Swapping side chains in an antibody Fv against a bacterial DUF4129 domain-containing protein

Target sequence: MIRRYRRWRWWQAVGLAQLRIMAIEHWDPLNVYDSPKDAAVYDPYLERAGRMLRRGKGSDSLARYLGNVRTKAMHLDESETTDELFADRVVAWYSLEAPG

Starting Fv: VH: EVQLVESGGGLVQPGGSLRLSCAASGFTSRYYGMHWVRQAPGKGLEWVGWIDDSSGRTDYADSVKGRFTISADTSKNTAYLQMNSLRAEDTAVYYCARALLALEYWGQGTLVTVSS VL: DIQMTQSPSSLSASVGDRVTITCRASQDVDLGLAWYQQKPGKAPKLLIYSAYRLQSGVPSRFSGSGSGTDFTLTISSLQPEDFATYYCQQFWDSRPTFGQGTKVEIK

This is the structural model for those sequences.
Amino acid sequence: MIRRYRRWRWWQAVGLAQLRIMAIEHWDPLNVYDSPKDAAVYDPYLERAGRMLRRGKGSDSLARYLGNVRTKAMHLDESETTDELFADRVVAWYSLEAPG
Amino acid sequence: EVQLVESGGGLVQPGGSLRLSCAASGFTSRYYGMHWVRQAPGKGLEWVGWIDDSSGRTDYADSVKGRFTISADTSKNTAYLQMNSLRAEDTAVYYCARALLALEYWGQGTLVTVSS
Amino acid sequence: DIQMTQSPSSLSASVGDRVTITCRASQDVDLGLAWYQQKPGKAPKLLIYSAYRLQSGVPSRFSGSGSGTDFTLTISSLQPEDFATYYCQQFWDSRPTFGQGTKVEIK
């Protein structure tokens, strides 16, 4: 099975759900952690992050994208440190958990 | 759950001023933007301006910039639209709305009529 | 400002028809696009956020697609309660502008 296809199948089955939990626990710019109905609110942007990860993008690229989502789609002030730390966590998680 | 109630609409002469209020309930730890949107009779929706409930940062449509000011009193869960130098083209139903990634919650609207 | 252009301005359709409304942004708005329904005398109601995400409580016959500059709202089988005016709004920059609206009428 081609590595990218195996990673895409893993993403659909478990990867997005794990990243969604990580986003709520460690990122959560909208502070939706106490609202079960909003648990998947970030999914459109997490799917984009998944595509970046499958294409081999690093944490700098991901942090810039997350910062853009924060300031554009969410209309919040910049939080470079938060977005950088989360991007680092996401890249590390992906390198450890995505199929080889 | 978030509930929004606008008040303060009415009849005012050109050049006059009016302050609208938007009383919100159901605030949580979630961050919401508060927006004002207006609709002239028989016309479409026009975005007016917004305030970020966390930073107090605002922005406005060019059509109202310099004449309208949005503010908030977090102790009362209330946002305000101060409208100065009113013109006939400001006649509209004014809605307040709360946003996560779109205008998710809307008030019922309050009518502002600017007429001699 | 980002200009939002809807097409068509109005349309007539019958119950059961598939209805498609388009929205074009003058600049790339990524997935920051929402769709609203408004009936006479009522506040608008959010249908779709982030281009394709269905708001809670909205029937599954509504769907959204697109990214960047070209977006589509589809009603797969029009119901009597769907006769209304529909608006797109970009929700990407700090001045979230609306399209001019599309009125869906009974044929």

The site combined helices and loops. Target residues Val41, Pro44, Tyr45 and Ala73 offered largely nonpolar surface, bordered by Arg48 and Arg51, while loops presented Leu30 to Asp38 and His75 to Asp77. Every verdict on binding here came from computed structures, and neither structures nor outcomes were measured.

Binder residues carry H: or L: for the heavy or light chain, target residues have no prefix, and numbering is sequential along each chain. Each candidate was built from the best design so far, called the template, and compared with it. Swaps came in pairs, so an outcome belonged to both.

The first candidate combined H:W50Y and L:G32R. H:Trp50 had rested against His75, and L:Gly32 had only grazed Tyr45. Predicted affinity fell sharply, and the Fv could not be placed on the target with confidence. A smaller ring may have supported His75 less well, or arginine may have crowded a space that suited glycine. The starting design remained the template.

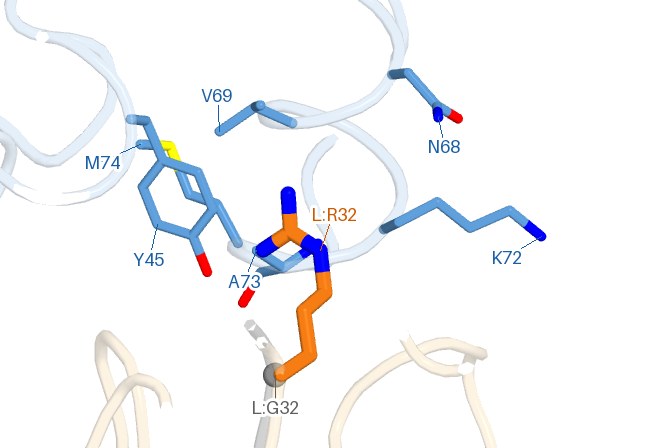
L:G32R laid onto the template's pose near Tyr45 and Ala73, with the old side chain gray, the new one orange and target residues blue. Here and below, any dashes link polar atoms that lie close in one sampled model; the text goes by what most predictions agree on, which may be fewer bonds.

Next came H:S55R with L:Y52F. H:Ser55 had been at the fringe of Asp77, and L:Tyr52 had lain against Pro44. This was a poorer predicted binder and was set aside. H:Arg55 formed a salt bridge with Asp77 and L:Phe52 kept the proline contact, but H:Arg30 lost its packing against Asn31 and its hydrogen bond to Ser35. The new bridge may have added little because H:Arg57 already paired with Asp77.

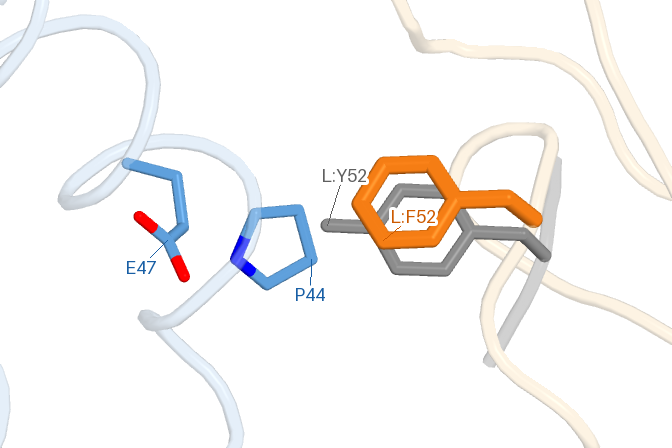
L:Y52F beside Pro44 and Glu47.

Another candidate paired H:D52N with L:W92F. H:Asp52 had sat close to the like charge of Asp77, while L:Trp92 had covered Lys72 and Ala73. The result was a large predicted loss, with no reliable model of the complex. Removing a repulsion should help in principle, so the smaller ring was a natural suspect, although the aspartate might also have shaped its own loop.

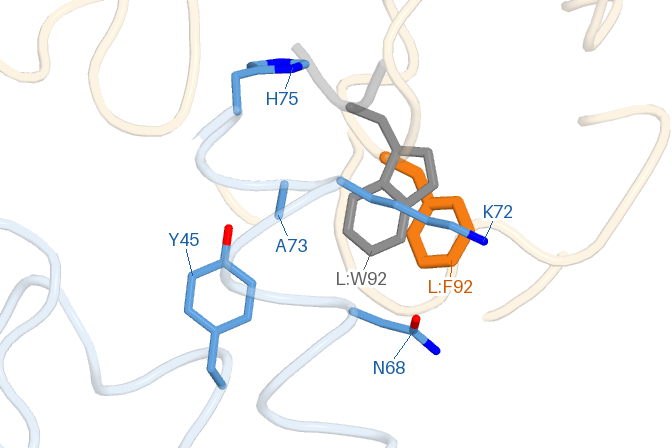
L:W92F with Lys72, Ala73 and His75.

H:S29M and H:E104Y were tested together. H:Ser29 had hydrogen-bonded to Tyr33 and Asp34, and through backbone to Asn31, while H:Glu104 had formed a salt bridge with Lys37 near the like-charged Asp38. Predicted affinity decreased steeply, and the binding position became uncertain. Methionine lacks serine's hydroxyl and tyrosine lacks glutamate's charge, so either swap could have removed a polar anchor.

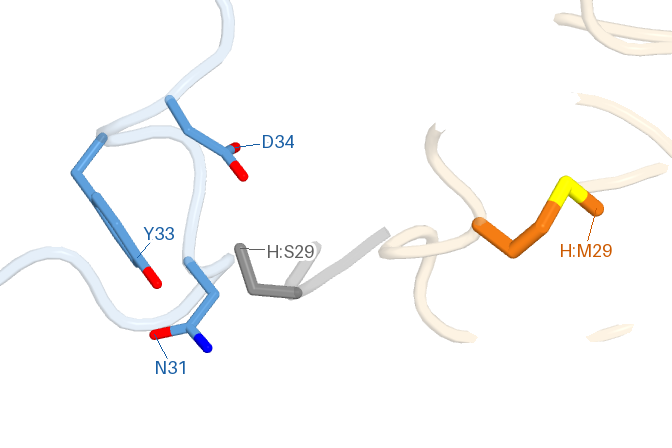
H:S29M superimposed on the template's pose beside Asn31, Tyr33 and Asp34.

L:D93F and L:S94G altered neighbors in the third light-chain loop. L:Asp93 had made a backbone hydrogen bond to His75, which L:Ser94 only brushed. The pair was predicted to be very harmful and gave no trustworthy pose. A backbone bond depends on loop shape, which a bulky ring next to a flexible glycine may have disturbed.

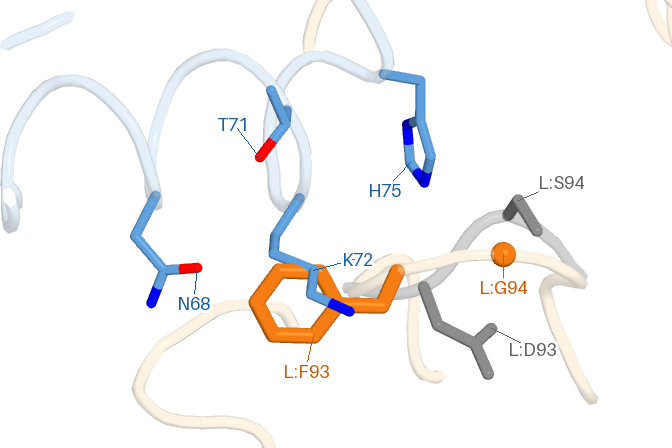
L:D93F and L:S94G laid onto the template's pose near Lys72 and His75.

The following candidate carried H:Y32R and L:L31Y. H:Tyr32 had no lasting target contact, and L:Leu31 had nestled against Pro44 and Tyr45. Predicted affinity rose, and this became the template. H:Arg32 reached Leu76, while L:Tyr31 kept both of leucine's contacts and added a hydrogen bond to Arg51. Tyrosine plausibly suited a nonpolar patch with a polar rim, offering a ring to one and a hydroxyl to the other. L:Trp92 also gained a backbone hydrogen bond to His75, although H:Tyr31 let go of Leu30 and H:Ser29 lost its bond to Asp34.

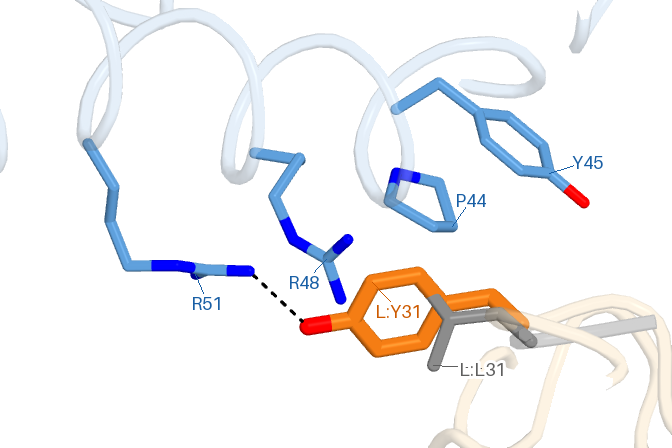
L:L31Y among Pro44, Tyr45, Arg48 and Arg51.

L:V29I was then joined with L:P96W. L:Val29 had made no consistent contact with the target, and L:Pro96 had scarcely reached His75. The candidate was a better predicted binder, so both swaps were carried forward. L:Trp96 lay against His75 and hydrogen-bonded to it, as an indole with its broad face and NH group can. L:Phe91 shifted its packing from His75 to Ala73, L:Asp30 gained contact with Tyr65, and L:Ser50 bonded to Tyr45. Tryptophan offered the more visible explanation, but L:Ile29, still away from the target, could have helped indirectly.

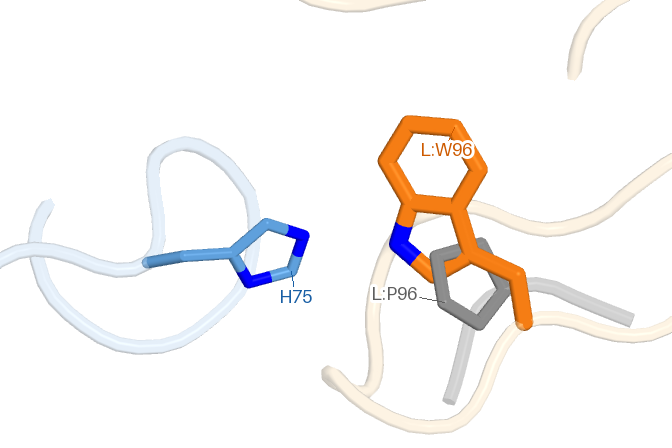
L:P96W next to His75.

On this template, L:S50I was combined with L:W92F. L:Ser50 had touched Pro44 and hydrogen-bonded to Tyr45, and L:Trp92 had spanned Val69, Lys72 and Ala73. Predicted affinity fell a long way, and no dependable pose emerged. Isoleucine could not supply serine's hydroxyl. Phenylalanine at L:92 had also now appeared in two large predicted losses, which suggested, without proving, that the larger ring mattered.

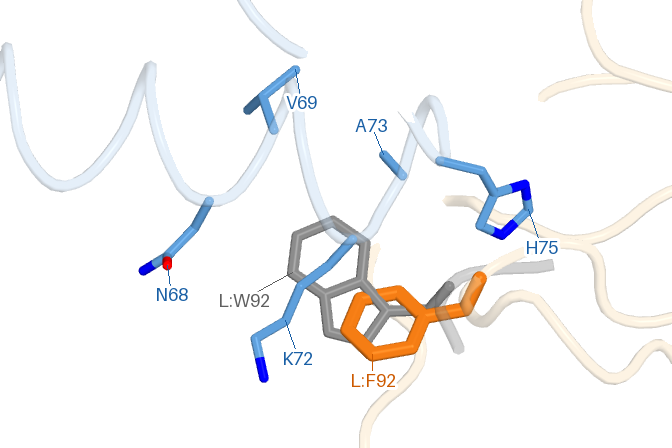
L:W92F with Asn68, Val69, Lys72 and Ala73.

H:E104H and L:Y52V replaced the salt-bridge partner of Lys37 and a ring lying against Pro44. A large predicted loss followed, with the Fv's placement left in doubt. Histidine, like the earlier tyrosine, offered lysine no negative charge, and valine was probably too short to cover the proline as an aromatic ring did.

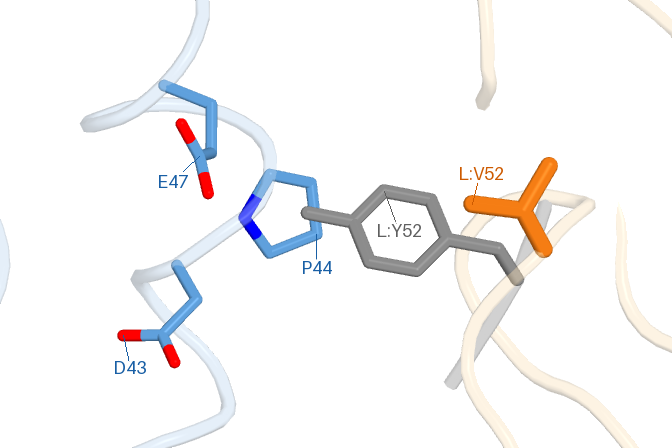
L:Y52V near Asp43, Pro44 and Glu47.

The next swaps were L:F91Y and L:S94R. L:Phe91 had contacted Ala73 and made a backbone hydrogen bond to His75, while L:Ser94 had only skimmed that histidine. This was a much poorer predicted binder. L:Tyr91 kept Ala73 but lost the backbone bond, and L:Arg94 gained no real contact. Both L:Tyr31 and L:Ser50 lost interactions with Tyr45, hinting that the added bulk had displaced the light chain.

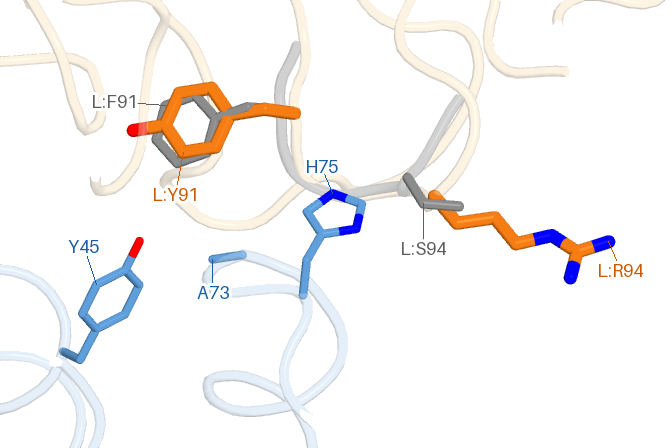
L:F91Y and L:S94R with Tyr45, Ala73 and His75.

H:Y31G was tried with L:S94A. In the template, H:Tyr31 hydrogen-bonded to Lys37, and L:Ser94 remained marginal to His75. Predicted affinity decreased greatly, and the complex could not be modelled with confidence. Glycine removed a whole side chain and may have loosened its loop. The serine might also have had a structural role that its faint target contact did not reveal.

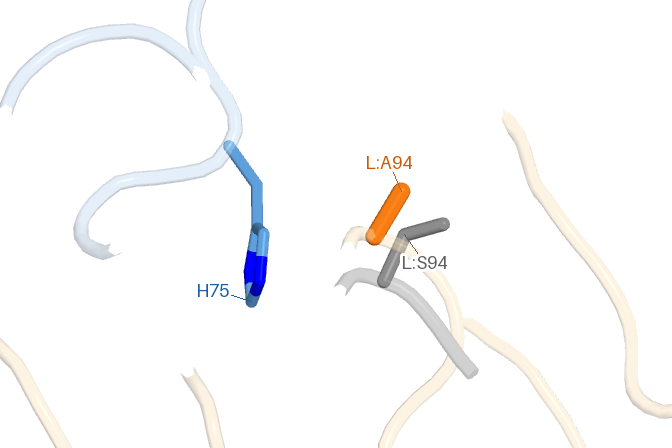
L:S94A beside His75.

A further candidate held H:R32I and L:D30H. H:Arg32 had leaned on Leu76, while L:Asp30 had formed a salt bridge with Arg48 and both touched and hydrogen-bonded to Tyr65. These swaps were predicted to be strongly harmful, and the pose was unreliable. Histidine gave up the charge that complemented Arg48, and isoleucine, though nonpolar, may have lacked the reach for Leu76.

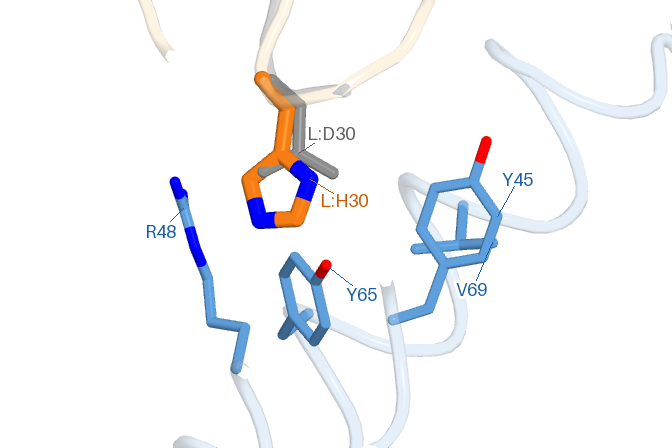
L:D30H superimposed on the template's pose near Arg48 and Tyr65.

H:D53I came with L:R53L. H:Asp53 had no persistent target contact. L:Arg53 had rested on Pro44, but no longer showed its original salt bridge with Asp43. Predicted affinity increased, making this the new template. L:Leu53 contacted Val41 as well as Pro44, and L:Ser50 settled against Tyr45. Leucine probably matched this nonpolar surface better than an unpaired charge did. H:Ile53 stayed clear of the target, and its share in the outcome was unknown.

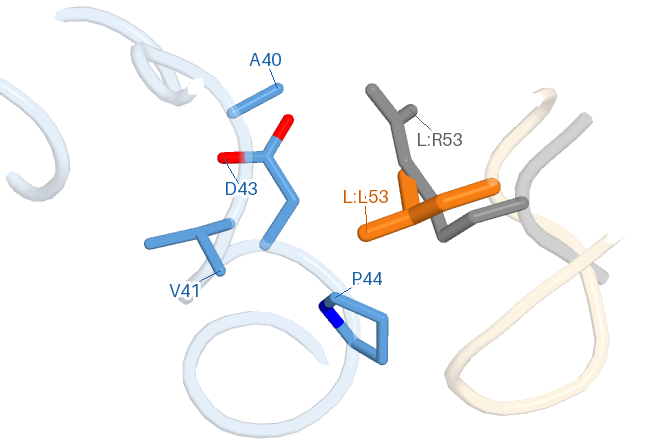
L:R53L among Ala40, Val41, Asp43 and Pro44.

L:D30E and L:Y52E then changed the partner of Arg48 and Tyr65 and the ring over Pro44. Predicted affinity fell heavily. L:Glu30 preserved the salt bridge and hydrogen bond, but L:Glu52 nearly lost Pro44, and both L:Tyr31 and L:Ser50 lost their packing against Tyr45. A carboxylate was likely a poor cover for proline, especially near the acidic Asp43 and Glu47, although the longer side chain at L:30 could also have shifted the fit.

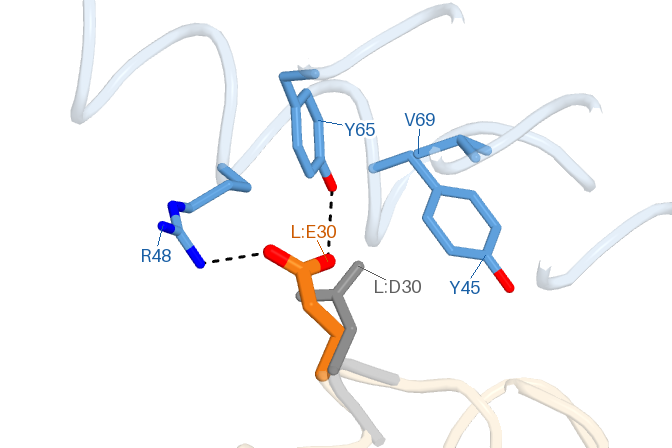
L:D30E with Tyr45, Arg48 and Tyr65.

L:D30Q was paired with L:W92N. The aspartate had held Arg48 and Tyr65, and the tryptophan had stretched across Asn68, Val69, Lys72 and Ala73. The predicted loss was large. L:Gln30 kept only a hydrogen bond to Arg48, and L:Asn92 merely grazed Lys72. L:Tyr31 lost Tyr45 and Arg51, and L:Ser50 lost Pro44. New contacts from L:Leu53 to Ala40 and L:Ser56 to Lys37 apparently could not replace a charge pair and a broad aromatic surface.

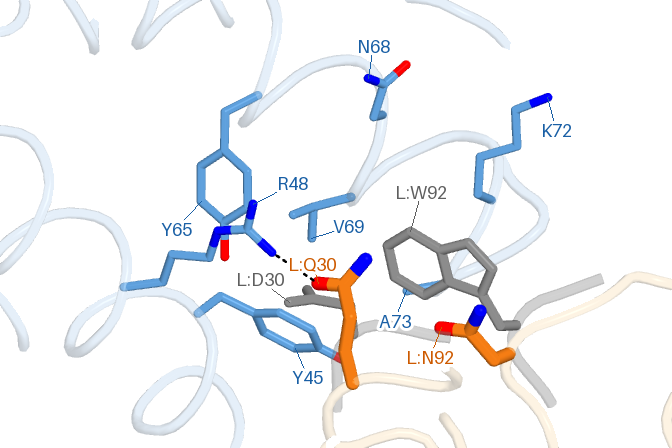
L:W92N and L:D30Q with Arg48, Tyr65, Val69, Lys72 and Ala73.

H:L100R and L:D93S were made together. H:Leu100 had sat against Leu30, while L:Asp93 by now only brushed Lys72 and His75. Predicted affinity decreased, and the template was retained. H:Arg100 exchanged the Leu30 contact for a salt bridge with Asp38, H:Tyr31 lost its bond to Lys37, and L:Ser93 stayed peripheral. H:Leu101 gained Ala73, but an exposed salt bridge may not have repaid the loss of leucine packing.

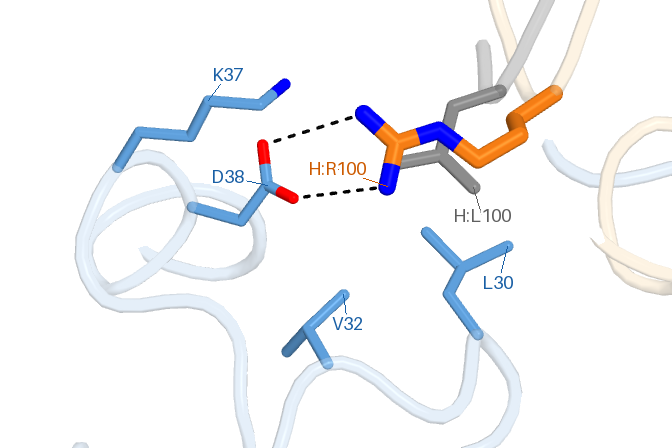
H:L100R among Leu30, Val32, Lys37 and Asp38.

The best design was therefore the template carrying H:Y32R, H:D53I, L:V29I, L:L31Y, L:R53L and L:P96W. It was a far better predicted binder than the starting Fv, and its interface was modelled with confidence.

Final Fv: VH: EVQLVESGGGLVQPGGSLRLSCAASGFTSRYRGMHWVRQAPGKGLEWVGWIDISSGRTDYADSVKGRFTISADTSKNTAYLQMNSLRAEDTAVYYCARALLALEYWGQGTLVTVSS VL: DIQMTQSPSSLSASVGDRVTITCRASQDIDYGLAWYQQKPGKAPKLLIYSAYLLQSGVPSRFSGSGSGTDFTLTISSLQPEDFATYYCQQFWDSRWTFGQGTKVEIK

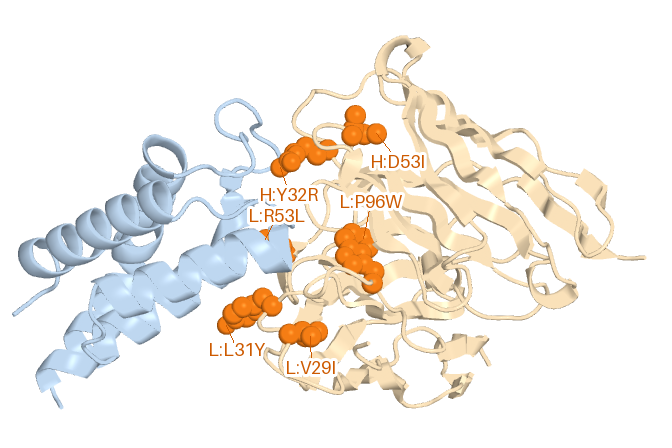
The whole final complex, with the target pale blue, the binder pale orange and side chains that differ from the start as orange spheres.

With the caution that no swap was tested alone, the predictions favored close coverage of the surface around Val41, Pro44 and Tyr45: tyrosine at L:31, also reaching Arg51, a small hydroxyl side chain at L:50, tyrosine at L:52 and leucine at L:53. They favored large aromatics from Asn68 to His75, with L:Trp92 across the helix, L:Phe91 on Ala73, and L:Trp96 and H:Trp50 at His75. H:Leu100 and H:Leu101 supplied nonpolar contact with Leu30, and H:Arg32 reached Leu76. The favored charge pairs were L:Asp30 with Arg48, H:Glu104 with Lys37, H:Arg57 with Asp77 and H:Arg30 with Asp34.

The predictions argued against shrinking the aromatics at L:52 and L:92, replacing the acids at L:30 and H:104, altering L:Ser94, or adding bulk at L:32 and L:50. New salt bridges were no guarantee of a predicted gain when existing packing or hydrogen bonds were lost along the way.